A binder for this site on a TIGR04540 family protein from Clostridium faced a mixed chemical problem. The largely helical surface placed aromatic and aliphatic side chains among acids, bases and amides, and covering the greasy groups risked stripping water from their polar neighbours.

Target sequence: MQKNDIRLYYKNQLELGYALRDYIDAYFQNKVQDAELEEKIFSVIEANKSKFYKGDEIAQKPKQILGKARLDILNSIISKNSKGGEK

Starting minibinder, 73 residues: SRRIRELKGEIARATTQIVKGKAFLAQLQAKAARGHASGALLYRIYFIKKYIPNNKETRVRTIRLLAEAKANQ

Computed backbone of the complex, before any changes:
Amino acid sequence: MQKNDIRLYYKNQLELGYALRDYIDAYFQNKVQDAELEEKIFSVIEANKSKFYKGDEIAQKPKQILGKARLDILNSIISKNSKGGEK
Amino acid sequence: SRRIRELKGEIARATTQIVKGKAFLAQLQAKAARGHASGALLYRIYFIKKYIPNNKETRVRTIRLLAEAKANQ
């Protein structure tokens, strides 16, 4: 049943967290052919930022679902795409 | 219980990431050794080298949490 697709919009924090978790896992398992992991991840986060962020920090629910390993990857992507600008 | 199922799932996912990540890393490193090293390939190698030990740490922590959850049943 595992699909390597990720949508742009998600209904809630739980579904967003699971989608990002599964996509990152698929990428590192060589199941995702998209060479632009960063661009895809960044667009999904931006499209769902009210669910992903609480203020300037990542919201607790997505943070708990993703865990340290995946958060390190996401934080690197977010930092790179912000180019010194702030969110 | 739901918590126990979720913890078991997390352990399984971390285990899969470690096993398949090591195999994937070996494939990428072999490709790089053949002279096919590109910026994108080296970037992917860099991230997977960080992702594997982070998943090992997650697995250890989650196994401890599972034991605690079972003890509280």

All structures and outcomes here were predicted computationally, and none was verified by experiment.

Two binder helices faced the site. The first presented Arg13, Gln17, Lys20 and Phe24, and the second presented Tyr43, Arg44, Phe47, Ile48, Tyr51 and Asn54. Each step mutated the best binder so far, called the reference, and was judged against it.

Following Tyr51Ile and Asn54Trp in the first step, predicted binding was greatly reduced. Tyr51 had lain among target Ile24, Phe28, Ala69, Arg70 and Ile73 and hydrogen-bonded to target Asp25, while Asn54 had bonded to target Asp72. The mutant could not be placed reliably. Either the lost phenol ring or the bulky new indole might have been responsible, and neither mutation was kept.

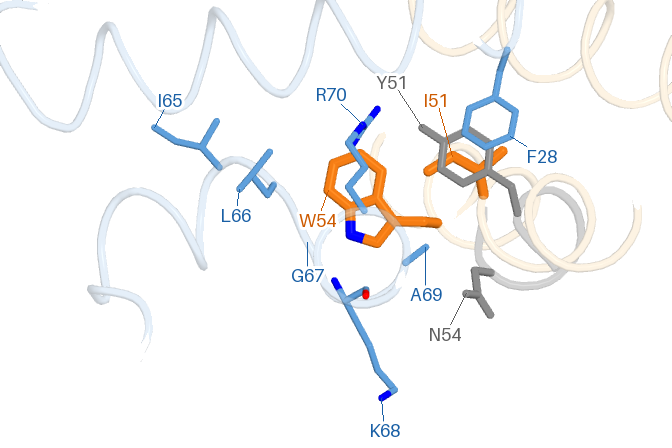
Tyr51Ile and Asn54Trp near target Phe28, Ala69 and Arg70, with old side chains in gray, new ones in orange and target residues in blue. In every panel, a dashed line is a polar contact in that particular model; some don't hold up in repeat predictions, and the text doesn't count them.

As I read the prediction, Arg13Thr with Tyr51Phe was a large loss for binding. Arg13 had stood near target Arg21 and Arg70. Phenylalanine retained the ring at position 51 but lacked the hydroxyl that had reached target Asp25. No dependable arrangement emerged, so this step could not separate the two effects.

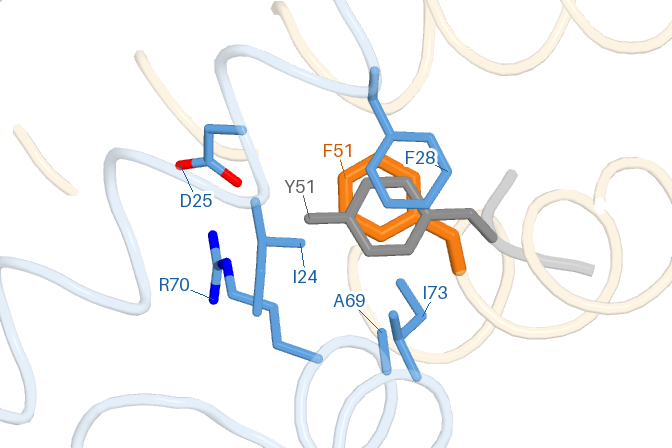
Tyr51Phe among target Ile24, Asp25, Phe28, Arg70 and Ile73.

In mutant Glu57Gln, predicted binding was preserved. Both side chains, on the second helix, only grazed target Lys68, suggesting that charge mattered little at this edge. Binder Arg13 acquired salt bridges to target Asp22 and Asp25 without a net benefit, and the reference stayed.

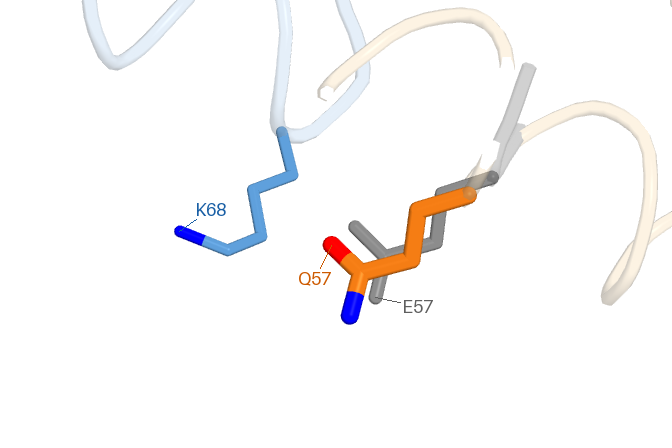
Glu57Gln beside target Lys68.

As for Phe47Ile, the binder was expected to hold the target about as well as the reference did. Phenylalanine had rested against target Phe28, Ile73 and Ser76, and isoleucine still reached Phe28 and Ile73. A branched hydrocarbon apparently covered this patch adequately, but with no advantage, so Phe47 remained.

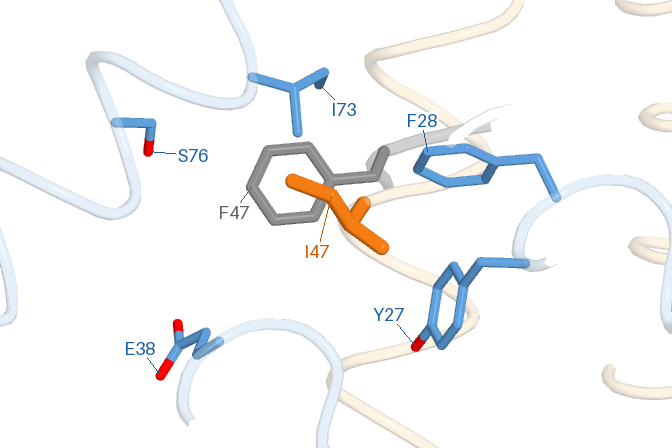
Phe47Ile near target Phe28, Ile73 and Ser76.

Carrying Arg13Thr alone, the binder was predicted to bind far worse than the reference. Removing a positive charge near target Arg21 and Arg70 might have looked helpful, yet it left no trustworthy complex. Arginine's ability to reach target Asp22 and Asp25 probably outweighed the repulsion. This mutation also sufficed to explain the second step, leaving the effect of Tyr51Phe unknown.

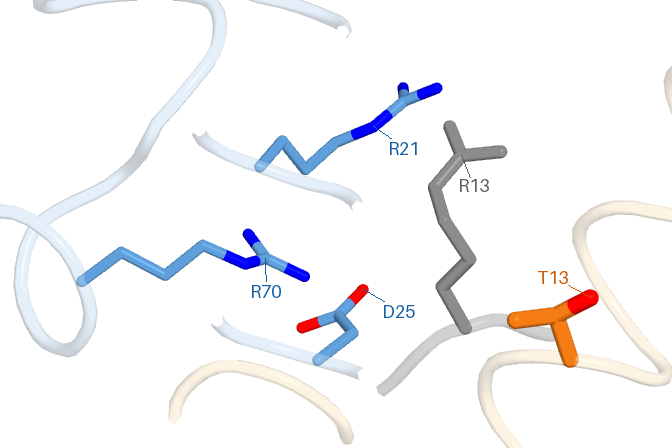
Arg13Thr near target Arg21, Asp25 and Arg70.

Following Asn54Asp, computed binding was greatly enhanced, and this mutant became the reference. Position 54 stayed against target Ala69 but gave up its hydrogen bond to target Asp72. On the first helix, Glu10 gained a salt bridge to target Arg21, and Arg13 paired with target Asp22 and Asp25. Meanwhile binder Tyr43 left target Glu38, and Tyr51 left target Ala69.

The new carboxylate may have suited the positive surroundings of target Lys68 and Arg70, although it formed no salt bridge itself. The Arg13 pairings were unlikely to be the whole explanation, since they had also appeared with Glu57Gln.

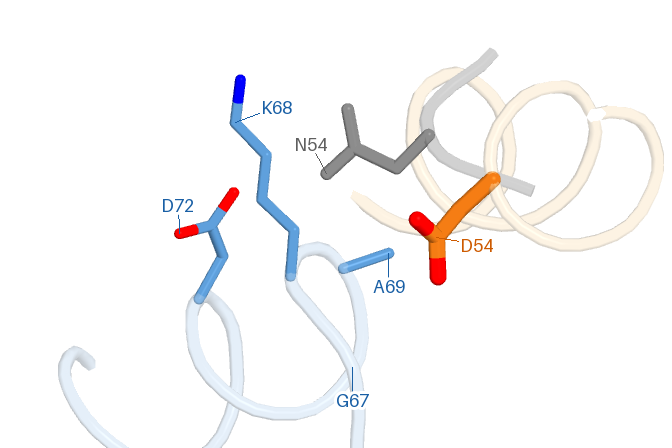
Asn54Asp beside target Lys68, Ala69 and Asp72.

To my eye, Lys50Leu was a loss for predicted binding. On the second helix, lysine had lain against target Asp72 and formed a salt bridge with it, whereas leucine merely brushed target Ala69 and Asp72. The acid had lost its counter-charge, which plausibly explained the cost. Lys50 was retained.

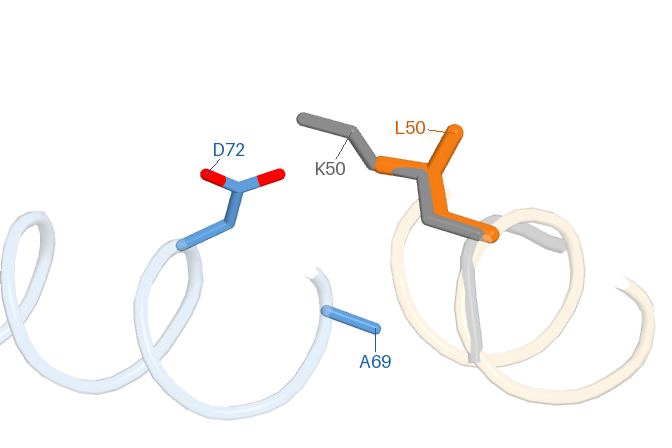
Lys50Leu beside target Ala69 and Asp72.

In the double mutant Glu6Phe and Ile48Ser, modelled binding was enhanced, and both mutations were carried forward. Glu6, early in the first helix, had lacked a steady partner, while phenylalanine lightly touched target Tyr18. Serine kept the contact that isoleucine had made with target Phe28. Elsewhere, binder Tyr43 settled against target Ile73, and Arg44 gained a hydrogen bond to the backbone of target Tyr27. A smaller residue at 48 might have let the helix seat better, but neither mutation was tested alone.

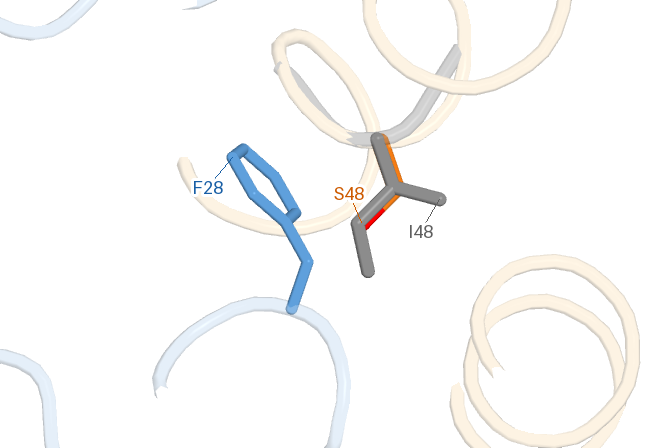
Ile48Ser beside target Phe28.

With Asn55His on this binder, the target was expected to be held far more loosely. Both side chains hydrogen-bonded to target Arg70 from the second helix, but in the mutant, binder Tyr51 no longer leaned on that arginine. The larger imidazole perhaps displaced their shared partner. Keeping a hydrogen bond was not enough, and Asn55 stayed.

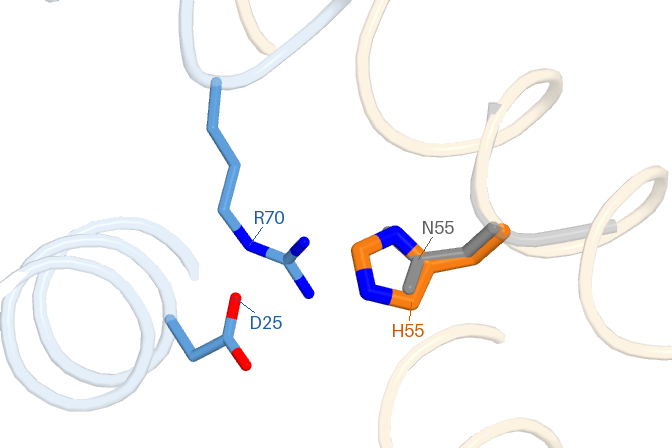
Asn55His near target Asp25 and Arg70.

Carrying Tyr51Met, the binder was computed to bind far worse than the reference. Methionine touched target Phe28, Ala69 and Arg70 but could not replace tyrosine's hydrogen bond to target Asp25. Although binder Phe24 gained contact with target Phe28, Tyr43 lost target Ile73, and Arg44 lost bonds to target Asn30 and the Tyr27 backbone. A flexible hydrophobe seemed a poor substitute for a rigid ring with a polar tip.

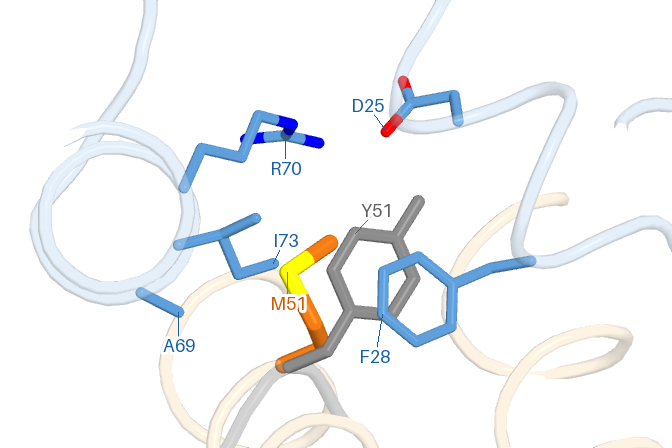
Tyr51Met among target Asp25, Phe28, Ala69 and Arg70.

Following Lys20Arg, predicted binding was essentially unaltered. Arginine kept lysine's contact with target Gln29 and added a hydrogen bond to it, but its charge sat close to target Lys31. The attraction and repulsion may have cancelled, and the reference kept its lysine.

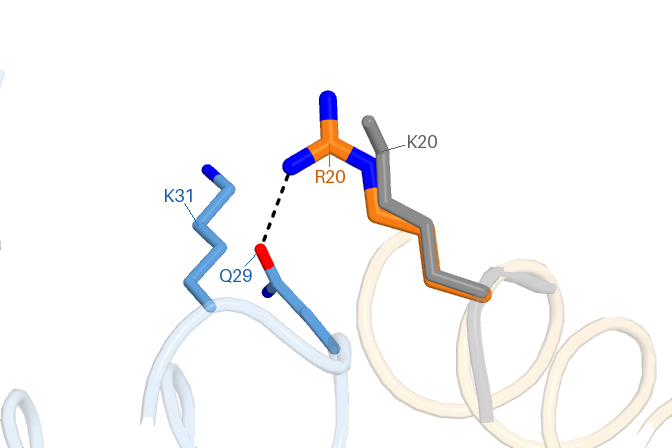
Lys20Arg beside target Gln29 and Lys31.

The way I saw it, Gln17Tyr with Tyr51Lys was a heavy loss for modelled binding. Gln17 had touched target Asp25 and bonded to target Gln29, while Tyr51 had engaged target Asp25, Phe28 and Arg70. The binder now adopted a different pose, in which neither new residue found a lasting partner. The result fitted earlier losses on replacing Tyr51, though Gln17Tyr could have contributed.

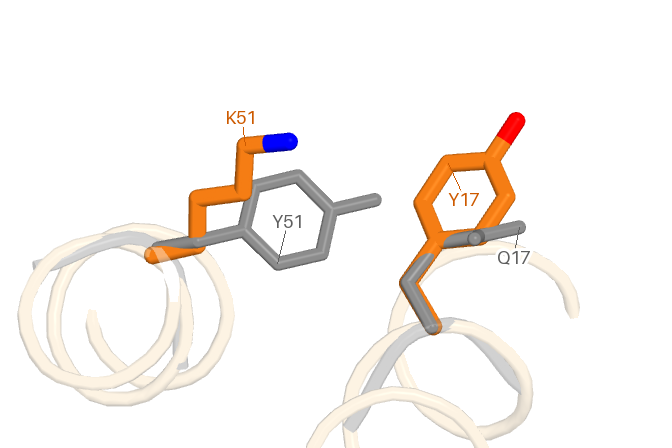
Tyr51Lys and Gln17Tyr, with the old binder laid onto the new pose and no target residue close enough to draw.

In mutant Gly21Glu, expected binding was sharply diminished. Glycine, on the first helix, had scarcely met target Phe28, whereas glutamate pressed against it. Binder Asp54 gained contacts with target Lys68, but Tyr43 lost target Ile73. Glycine probably left room for the target's ring, and filling that space with a carboxylate would have brought crowding and a desolvation cost.

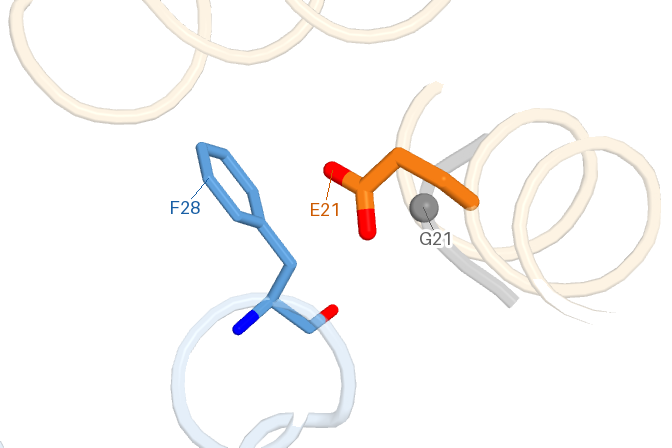
Gly21Glu beside target Phe28.

Regarding Arg13Lys with Phe24His, the prediction was for looser binding. Lysine lost arginine's salt bridges to target Asp22 and Asp25 and its packing against target Arg21, yet stayed near that like charge. Histidine touched target Asn30 as phenylalanine had, and binder Arg44 lost a bond to the backbone of target Tyr27. The contacts pointed toward the missing guanidinium, but the paired mutations left this uncertain.

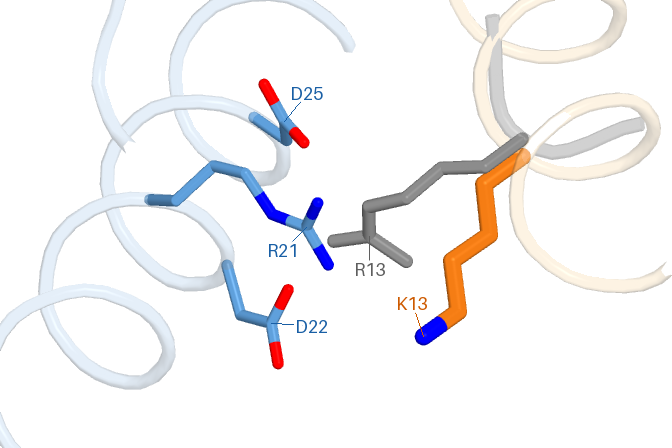
Arg13Lys near target Arg21, Asp22 and Asp25.

Carrying Arg44Glu, the binder was predicted to bind far worse than the reference. Arginine had rested on target Tyr27, hydrogen-bonded to target Tyr27, Asn30 and the Val32 backbone, and formed a salt bridge with target Asp34. The mutant had no reliable placement. Glutamate could not donate hydrogen bonds to backbone carbonyls and would presumably have repelled the aspartate.

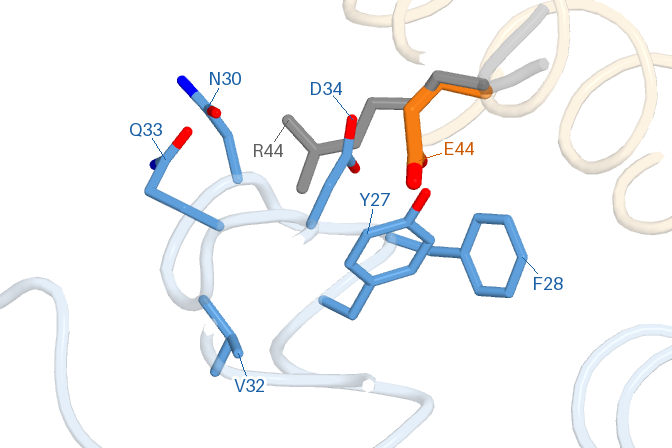
Arg44Glu laid onto the earlier design's pose, near target Tyr27, Asn30, Val32 and Asp34.

Following Gln17Asn, modelled binding was enhanced, giving a new reference. Asparagine preserved the contact with target Asp25 and the hydrogen bond to target Gln29, and added a hydrogen bond to Asp25. Shortening the side chain by one methylene apparently placed the amide where it could serve both partners. The gain came even though binder Arg44 lost its bond to target Asn30.

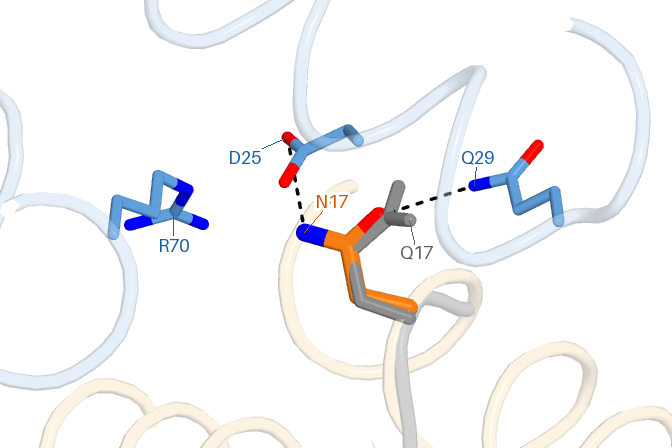
Gln17Asn near target Asp25, Gln29 and Arg70.

In my reading, Phe47Gly with Asp54Glu was a loss for computed binding. Phe47 had covered target Phe28, Asp72 and Ile73, but glycine hardly reached Phe28, and binder Ser48 lost that ring too. Glutamate spread across target Gly67, Lys68 and Ala69, bonding to the backbone of the latter two. Lost hydrophobic cover, or glycine's weak helix propensity, may have outweighed those additions, but the effects were not separated. Both mutations were dropped.

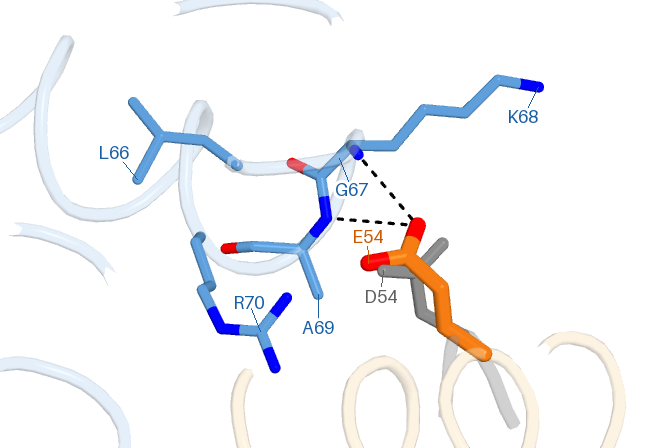
Asp54Glu near target Gly67, Lys68 and Ala69.

In mutant Lys20Gly, predicted binding was diminished. Lysine had lain along target Gln29, whereas glycine only skimmed target Phe28 and Gln29, and binder Arg44 stopped packing against target Tyr27. Relief from the charge of target Lys31 evidently did not compensate. Since arginine had been tolerated, a long, helix-friendly side chain seemed to be what counted here.

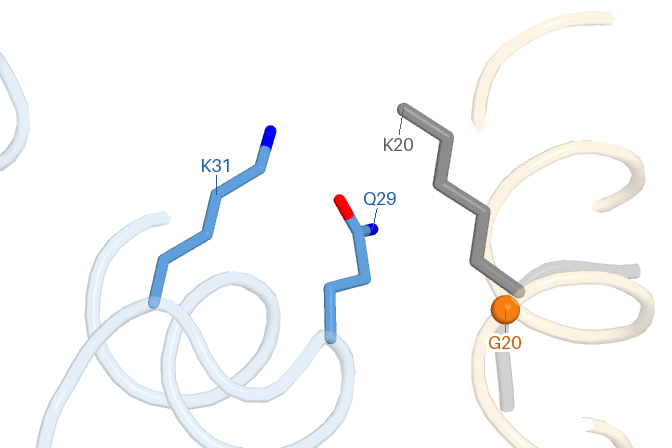
Lys20Gly beside target Gln29 and Lys31.

The best design overall carried Glu6Phe, Gln17Asn, Ile48Ser and Asn54Asp. It was predicted to bind far better than the start, and its interface was modelled with confidence.

Final sequence: SRRIRFLKGEIARATTNIVKGKAFLAQLQAKAARGHASGALLYRIYFSKKYIPDNKETRVRTIRLLAEAKANQ

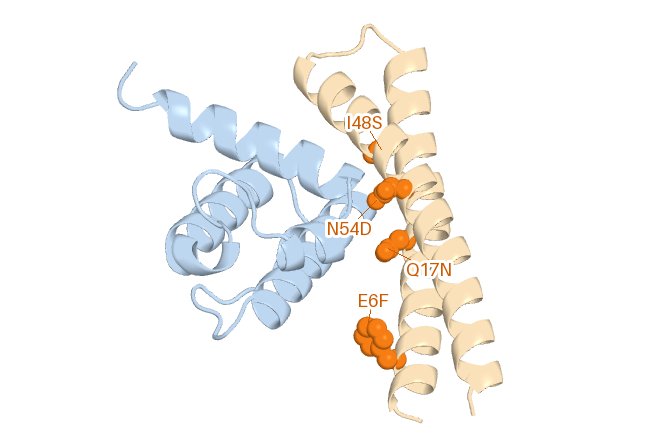
The whole final complex, with the target in pale blue, the binder in pale orange and side chains that differ from the start as orange spheres.

Taken together, the predictions favored a hydrophobic centre bordered by well-matched polar groups. At the centre, they favored tyrosine at binder position 51, against target Phe28 and Arg70 with its hydroxyl on Asp25, and a substantial hydrophobe at 47, either phenylalanine or isoleucine. Glycine suited position 21. Serine at 48 and phenylalanine at 6 were supported only as a pair.

Around that centre, they favored binder Arg13 facing target Asp22, Arg44 facing target Tyr27 and Asp34, and Lys50 facing target Asp72. Aspartate was much preferred to asparagine at 54, while asparagine suited both 17, between target Asp25 and Gln29, and 55, beside target Arg70. Position 20 accepted lysine or arginine. The mutations to avoid, by these predictions, were those that removed the salt-bridging bases, took the phenol from 51, cut 20 back to glycine, put histidine at 55 or pushed an acid against target Phe28 from 21.